The starting design was a 113-residue nanobody that the model could not place reliably on its target, a bacterial RelE-family toxin from a toxin-antitoxin system. Nothing was measured: all structures and outcomes described here were computed predictions.

Target sequence: MNYEVRLTSEAVKTLDRMDSKPEKHTCSRLHELSDDPLDPRLSKPLTDMEGLRSSRVGGWRILYTIDNSANAVIVLAVRPRGQAYRYLG

Starting design: QVQLQESGGGLVQPGGSLRLSCAASGTISSLALMGWYRQAPGKERELVASILFNGYAQYAESVEGRFTISRDNVKNTLYLQMNSLKPEDTAMYYCRDEVSDSWGQGTQVTVSS

Modelled complex:
Amino acid sequence: MNYEVRLTSEAVKTLDRMDSKPEKHTCSRLHELSDDPLDPRLSKPLTDMEGLRSSRVGGWRILYTIDNSANAVIVLAVRPRGQAYRYLG
Amino acid sequence: QVQLQESGGGLVQPGGSLRLSCAASGTISSLALMGWYRQAPGKERELVASILFNGYAQYAESVEGRFTISRDNVKNTLYLQMNSLKPEDTAMYYCRDEVSDSWGQGTQVTVSS
């Protein structure tokens, strides 16, 4: 099944500011997540944040959720690894 | 394109309460992440609270414990219950759909003796 990938404005701004190589790798991962967003090889659930998953790509993390009613993967943020998620958006 | 309309602002004394509402209309296919922002005179706009479609919410430190964000997914309405209001909470309050980057026109909250 192929999900629509929807990005918040924060996620888009982060992608626009990335160097081209990590941006390309991140976009490739987003394509993989659109095909299977629950694949444990690609991502893991966040323990403290119900419904959220994280996918690591090099020095970056993709934070996303799956909205099955909309058949969509919602990318909430793309952040450097090691940053805490106190605020969504 | 989603359209957002805030309401519920007003003038209140310190320690008082207000409840803001934000009605979503138009093309509302997701509303996956919604937020309340505020902008005081002479300051930058700041995030106050955000909420996912499943109810998971986060708050700015300055309002945690005093404000509660909530949503009604049937009515496509976002709420902000504001308790224990302080003069520092005086601002124009905006709702935002984070995915579409759509903003409401804002509702003024004024906390004054």
């Amino acid at each position: 099944m192929n999900y629509e990938v929807r990005l918040t404005s924060e996620a888009v701004k982060t992608l626009d500011r990335m160097d081209s190589k990590p941006e390309k790798h991140t976009c490739s991962r987003l394509h993989e997540l659109s095909d299977d967003p629950l694949d444990p090889r690609l991502s893991k659930p966040l323990t403290d944040m119900e419904g959220l998953r994280s996918s690591r790509v090099g020095g970056w993390r993709i934070l996303y959720t799956i909205d099955n009613s909309a058949n969509a993967v919602i990318v909430l943020a793309v952040r450097p690894r090691g940053q805490a998620y106190r605020y969504l958006g | 394109q989603v359209q957002l309309q805030e309401s519920g602002g007003g003038l209140v004394q310190p320690g008082g309460s207000l409840r803001l509402s934000c009605a979503a209309s138009g093309t509302i296919s997701s509303l996956a992440l919604m937020g309340w922002y505020r902008q005081a005179p002479g300051k930058e706009r700041e995030l106050v609270a955000s909420i996912l479609f499943n109810g998971y919410a986060q708050y700015a430190e300055s309002v945690e414990g005093r404000f509660t964000i909530s949503r009604d997914n049937v009515k496509n309405t976002l709420y902000l219950q504001m308790n224990s209001l302080k003069p520092e909470d005086t601002a124009m309050y905006y709702c935002r759909d984070e995915v579409s980057d759509s903003w409401g026109q804002g509702t003024q909250v004024t906390v004054s003796s």

Residues were numbered sequentially along each chain, not by an antibody scheme. Each candidate was made from the current lead, initially the starting design, by replacements in the binding loops CDR1, CDR2 and CDR3.

## Candidate 1

The binder replacements Leu52→Ser in CDR2 and Glu98→Ser in CDR3 were together predicted to impair binding. A hydrophobic and an acidic side chain gave way to small polar ones, but neither design had a reliable pose, so contacts could not explain the result.

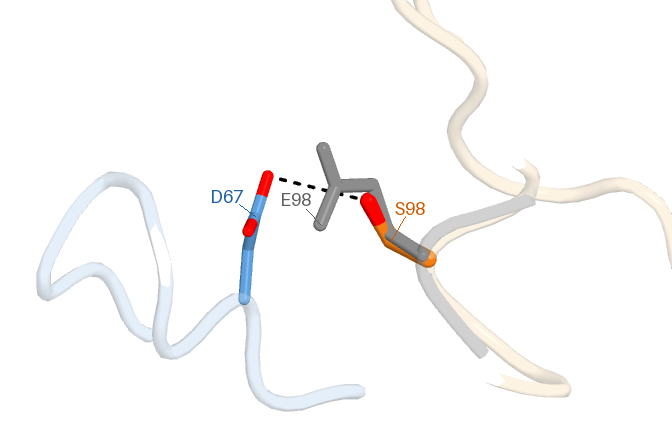
Glu98→Ser near target Asp67, with the old binder overlaid on the new pose; the old side chain is gray, the new one orange and the target blue. These views use one predicted model apiece and draw its polar contacts as dashes; the description keeps to bonds found in a majority of the models.

## Candidate 2

With Asn54→Arg in CDR2, the binder ranked lower. A short, neutral amide became a long, positively charged side chain, and the placement on the target stayed uncertain.

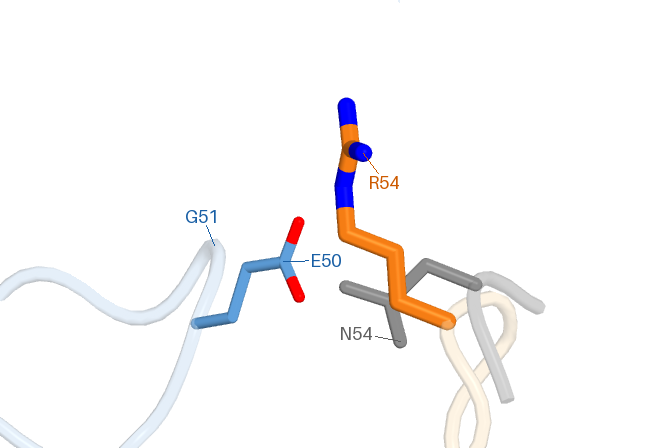
Asn54→Arg with target Glu50 and Gly51.

## Candidate 3

Arg96→Tyr in CDR3 was predicted to be damaging. It traded a positive charge for an aromatic ring bearing a hydroxyl, though no dependable contacts showed which difference mattered.

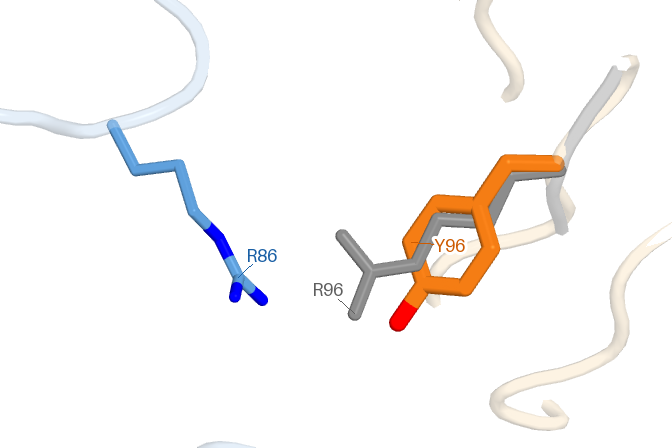
Arg96→Tyr with target Arg86, the old binder overlaid on the new pose.

## Candidate 4

Asp101→Asn in CDR3 was predicted to be tolerated, ranking about level with the current lead. Asparagine keeps the shape of aspartate without its charge, suggesting that the charge mattered little here. The pose remained unresolved, and the replacement was not kept.

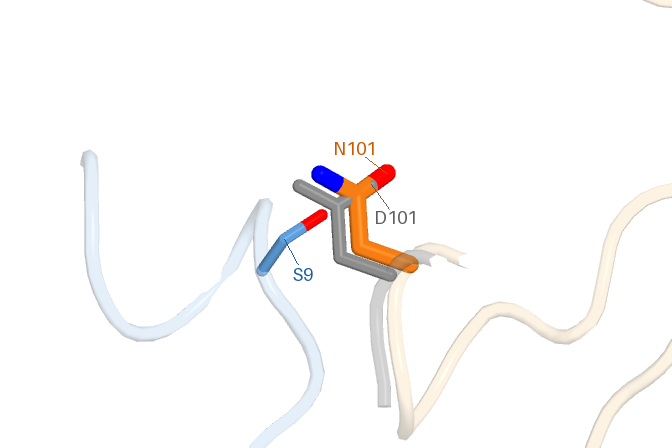
Asp101→Asn with target Ser9.

## Candidate 5

Leu52→Met and Phe53→Ile, both in CDR2, made the nanobody less likely to bind, by the model. Both positions stayed hydrophobic while changing shape, and no clear interface emerged to account for the decline.

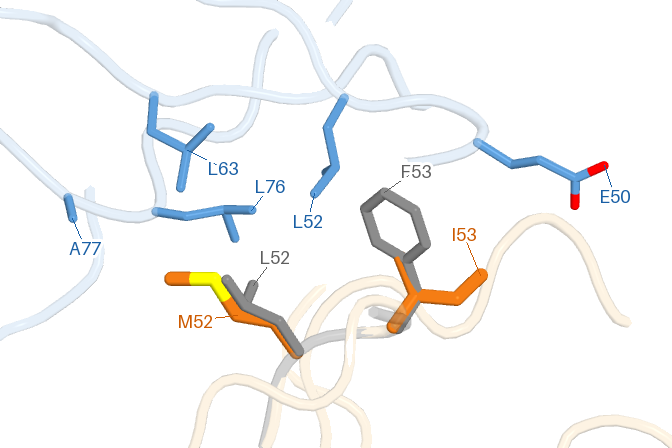
Leu52→Met and Phe53→Ile with target Glu50, Leu52, Leu63, Leu76 and Ala77, the old binder superimposed on the new pose.

## Candidate 6

Combining Ser30→Gly in CDR1 with Leu52→Ala in CDR2 gave a candidate that ranked lower. Glycine loosens a backbone and alanine offers less hydrophobic surface than leucine, but without a settled pose neither could be tied to the outcome.

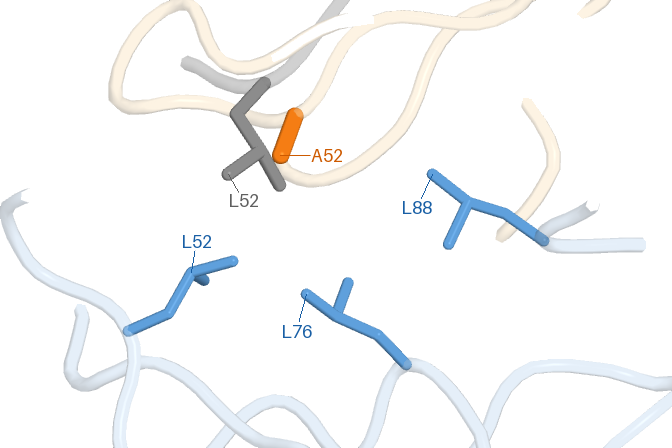
Binder Leu52→Ala with target Leu52, Leu76 and Leu88.

## Candidate 7

Gln58→Tyr in CDR2 and Asp101→Ser in CDR3 were jointly predicted to impair binding. The pair added an aromatic ring and removed a negative charge, leaving the binder's orientation in doubt.

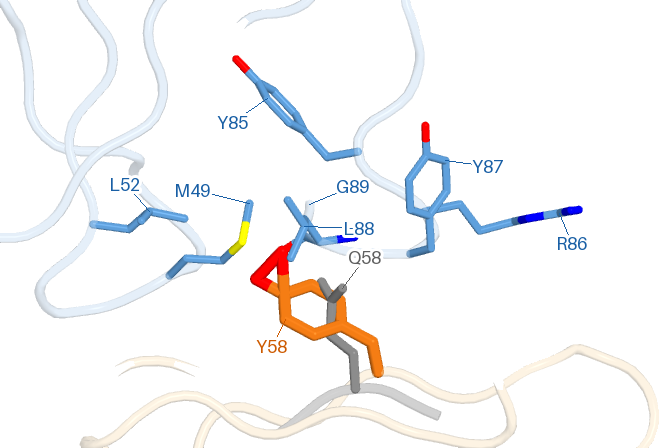
Gln58→Tyr with target Met49, Leu52 and the stretch from Tyr85 to Gly89.

## Candidate 8

The pairing of Leu33→Ala in CDR1 and Val99→Trp in CDR3 was predicted to be damaging. One hydrophobic side chain shrank while another grew much larger, and their contacts could not be assigned.

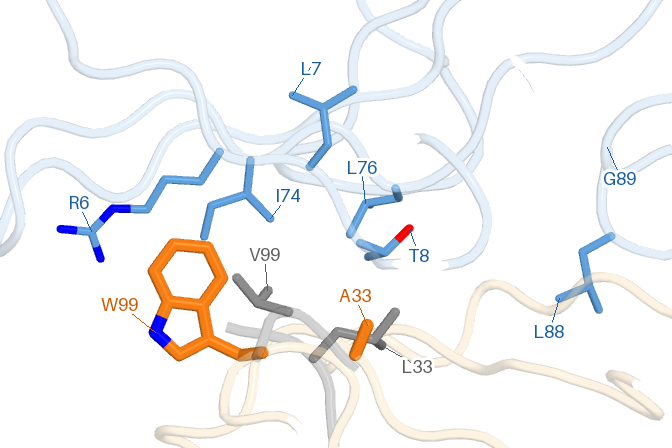
Val99→Trp and Leu33→Ala amid target residues including Leu7, Thr8, Ile74, Leu76 and Leu88.

## Candidate 9

Carrying Ser50→His in CDR2 and Glu98→Pro in CDR3, the nanobody was less likely to bind, by the model. Histidine needs more room than serine, and proline restricts the backbone and removes its amide hydrogen. Either might have contributed, but the pose was too uncertain to tell.

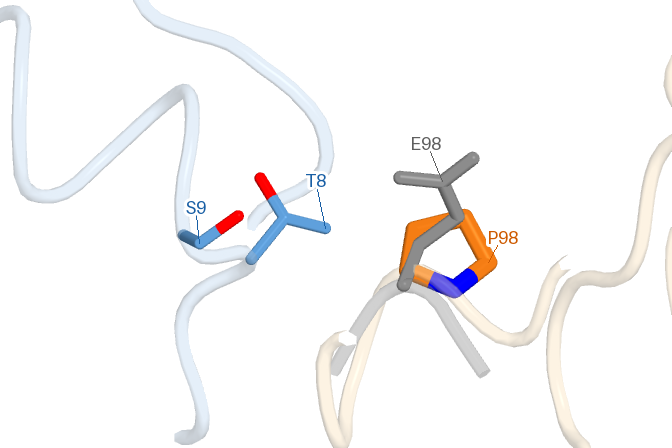
Glu98→Pro with target Thr8 and Ser9.

## Candidate 10

The candidate with Leu33→Tyr in CDR1 and Gln58→Lys in CDR2 ranked lower. The added bulk and positive charge produced no well-defined complex to interpret.

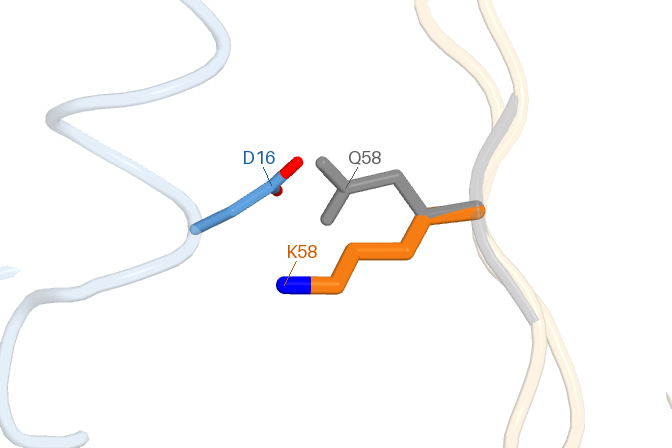
Gln58→Lys with target Asp16, the old binder overlaid on the new pose.

## Candidate 11

Arg96→Phe in CDR3 was predicted to impair binding. Contacts were again unresolved. Since tyrosine had also fared worse, this position may have needed its positive charge or been poorly suited to a ring.

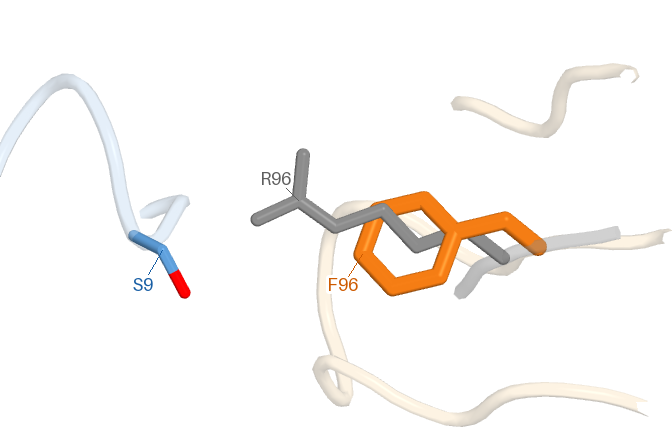
Arg96→Phe with target Ser9.

## Candidate 12

Ser30→Val in CDR1 was predicted to be damaging. A small hydroxyl-bearing side chain became branched and nonpolar. Losing the ability to hydrogen-bond was a possible cause, although no trustworthy pose supported it.

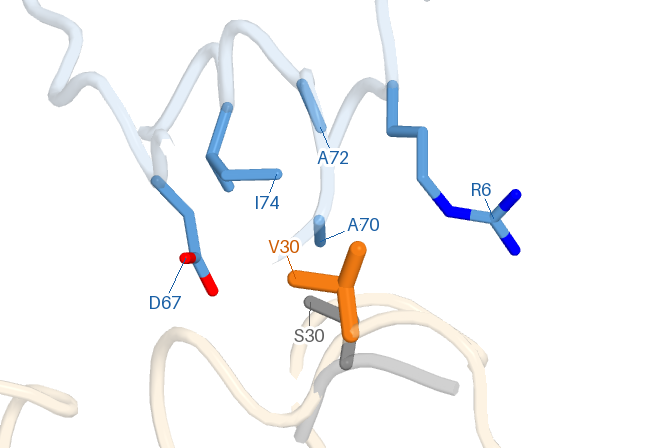
Ser30→Val with target Arg6, Asp67, Ala70, Ala72 and Ile74.

## Candidate 13

After Ser29→Tyr in CDR1 and Asn54→Lys in CDR2, the binder ranked lower, still without a definite placement. This echoed the result for arginine at position 54, but lysine's effect could not be separated from tyrosine's.

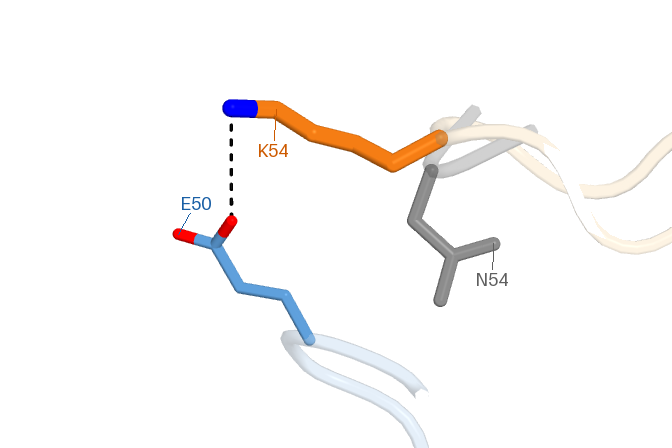
Asn54→Lys with target Glu50, the old binder superimposed on the new pose.

## Candidate 14

Ile28→Ser in CDR1 with Glu98→Phe in CDR3 left the nanobody less likely to bind, by the model. Hydrophobic surface was removed from one loop and added to another, with no interpretable contacts. The starting design remained the current lead.

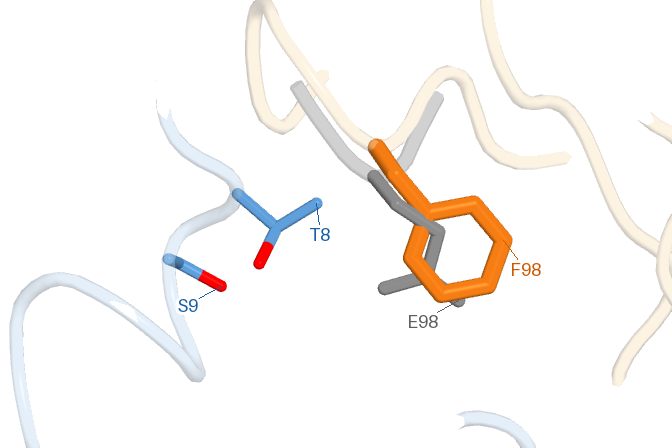
Glu98→Phe with target Thr8 and Ser9.

## Candidate 15

Phe53→His in CDR2 was predicted to improve binding, and this candidate became the current lead. Where the phenylalanine design had lacked a reliable pose, binder His53 hydrogen-bonded to target Thr65 and the backbone of Ile66, and rested against Asp67. Histidine keeps a flat ring but adds nitrogens that can donate or accept hydrogen bonds. That probably suited this polar patch, whose hydroxyl, backbone and carboxylate groups would find no hydrogen-bonding partner in a hydrocarbon side chain.

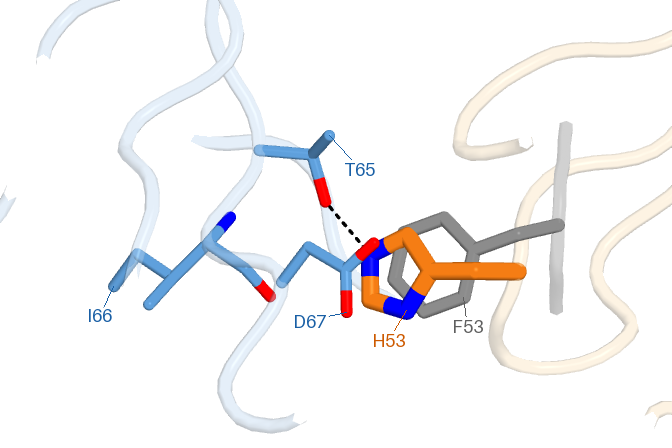
Phe53→His with target Thr65, Ile66 and Asp67.

## Candidate 16

Ser30→Thr and Leu33→Val, both in CDR1, were predicted to stabilize the complex and were carried forward. Binder Ser30 had hydrogen-bonded to target Asp67, whereas Thr30 bonded to target Arg6 and lay against Ala70. Binder Val33 kept the contacts that leucine had made with target Leu76 and Leu88.

Elsewhere, binder Leu52 gained contact with target Leu76, and binder Glu98 formed a backbone-to-backbone hydrogen bond with target Ser9. Hydrogen bonds were lost between the binder's Ser29 backbone and target Arg6, and between binder His53 and the target's Ile66 backbone.

The shorter side chain at 33 may have let the loops settle differently. At 30, threonine added a methyl group while keeping the hydroxyl that the earlier valine had lacked. Neither replacement was tested alone, so the gain belonged to the pair.

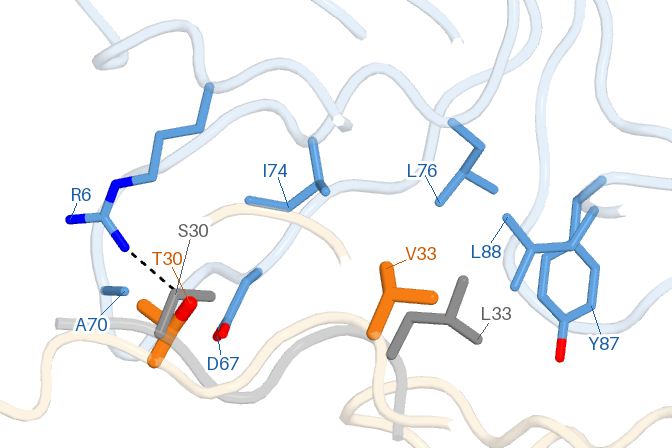
Leu33→Val and Ser30→Thr amid target residues including Arg6, Asp67, Ala70, Leu76 and Leu88.

## Candidate 17

Leu52→Val in CDR2 was predicted to be advantageous and joined the current lead. The binder's leucine had touched target Leu52, Leu76 and Tyr87, and valine retained Leu76 and Tyr87. Binder Val33 also gained contact with target Thr8, while binder His53 lost its hydrogen bond to target Thr65.

These exchanges did not clearly explain the gain. Compact, β-branched valine may have fitted the hydrophobic patch more comfortably. Serine, methionine and alanine had been tried here only alongside other replacements in the starting design, so they offered no clean comparison.

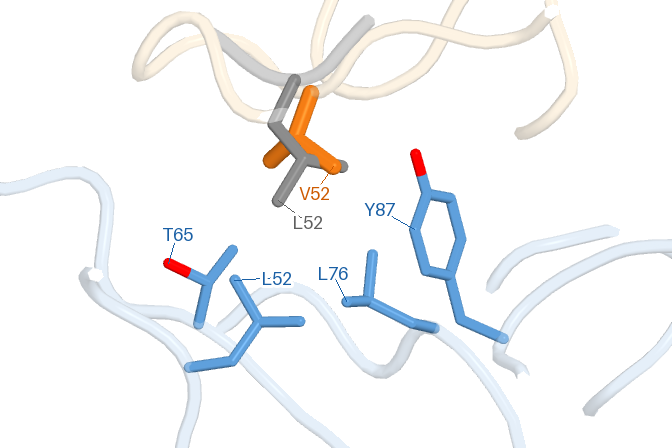
Binder Leu52→Val with target Leu52, Thr65, Leu76 and Tyr87.

## Candidate 18

With Gln58→Glu in CDR2, the binder ranked far lower, and the current lead was unchanged. Binder Gln58 had lain against target Tyr87 and hydrogen-bonded to the backbone of Leu88. With glutamate, the model could no longer position the nanobody reliably. The side chains are nearly identical in shape, but glutamate's carboxylate cannot donate a hydrogen bond and is costly to remove from water. The lost donor, the new charge or both probably caused the large decline.

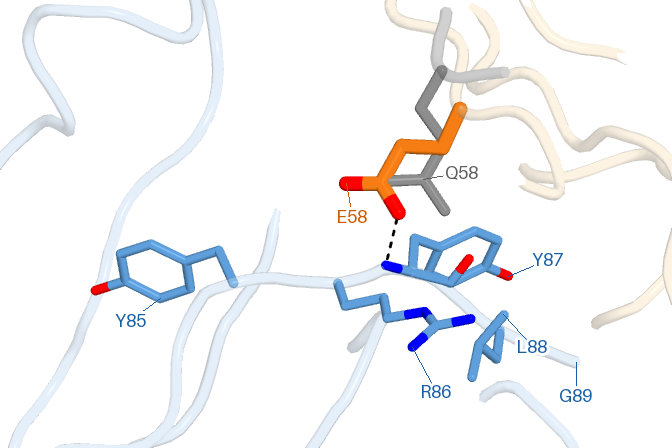
Gln58→Glu with target Tyr85, Arg86, Tyr87, Leu88 and Gly89.

## Candidate 19

Ile28→Ser in CDR1 and Tyr56→Phe in CDR2 were together predicted to improve binding, and both were kept. Binder position 28 made no persistent contact with the target before or after. Binder Phe56 sat against target Met49, Leu52 and Tyr87, just as tyrosine had, so the contacts did not explain the improvement. Removing a hydroxyl may have suited this largely nonpolar patch, or serine may have influenced CDR1 indirectly; the two effects were not separated.

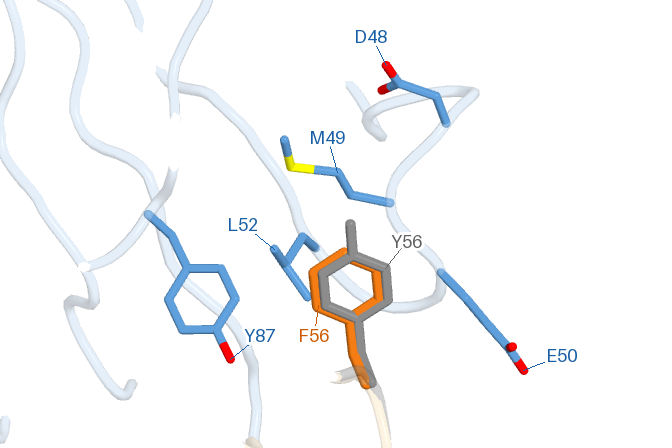
Tyr56→Phe with target Asp48, Met49, Glu50, Leu52 and Tyr87.

## The final design

Candidate 19 was the best design overall, ranking far higher than the start, with a confidently predicted interface. It carried Ile28→Ser, Ser30→Thr, Leu33→Val, Leu52→Val, Phe53→His and Tyr56→Phe.

Final sequence: QVQLQESGGGLVQPGGSLRLSCAASGTSSTLAVMGWYRQAPGKERELVASIVHNGFAQYAESVEGRFTISRDNVKNTLYLQMNSLKPEDTAMYYCRDEVSDSWGQGTQVTVSS

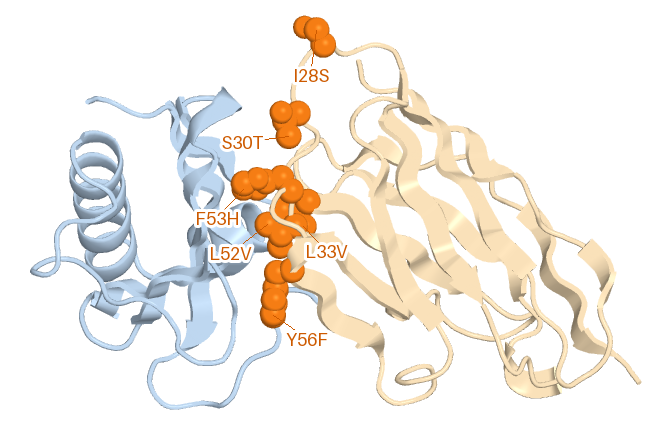
The whole final complex, with the target pale blue, the binder pale orange and side chains that differ from the start as orange spheres.

## What the predictions favored

CDR2 carried much of the final modelled interface, centered on target Tyr87. The predictions favored nonpolar side chains at binder positions 52 and 56: a compact valine against target Leu76 and Tyr87, and an aromatic ring against target Met49, Leu52 and Tyr87. Around these, binder Ser50 hydrogen-bonded to target Tyr87, binder Asn54 to the backbone of target Glu50, and the binder's Tyr59 backbone to target Arg86. Framework Leu47 of the binder touched target Leu88.

The clearest polar preferences were at binder positions 53 and 58. Position 53 favored histidine beside target Asp67, although its initial hydrogen bonds did not persist. Position 58 favored a neutral amide, which in the final complex lay against target Arg86 and Tyr87 and bonded to the Tyr87 backbone.

CDR1 contributed small hydrophobic side chains, with Ala32 meeting target Ile74 and Val33 meeting target Thr8. A hydroxyl appeared preferable at binder position 30, though Thr30 was not among the final contacts. In CDR3, Arg96 formed a salt bridge with target Glu10 despite the like charge of nearby target Lys13. Binder Glu98 paired its backbone with that of target Ser9 and touched Thr8 and Leu88, while binder Val99 and Asp101 met target Leu7 and Ser9, respectively.

The predictions argued most strongly against glutamate at binder position 58. In the starting design they also disfavored aromatic rings at 96, arginine at 54 and valine at 30. Overall, they favored modestly sized nonpolar groups on the target's hydrophobic patch, bordered by polar side chains able to hydrogen-bond to its exposed backbone.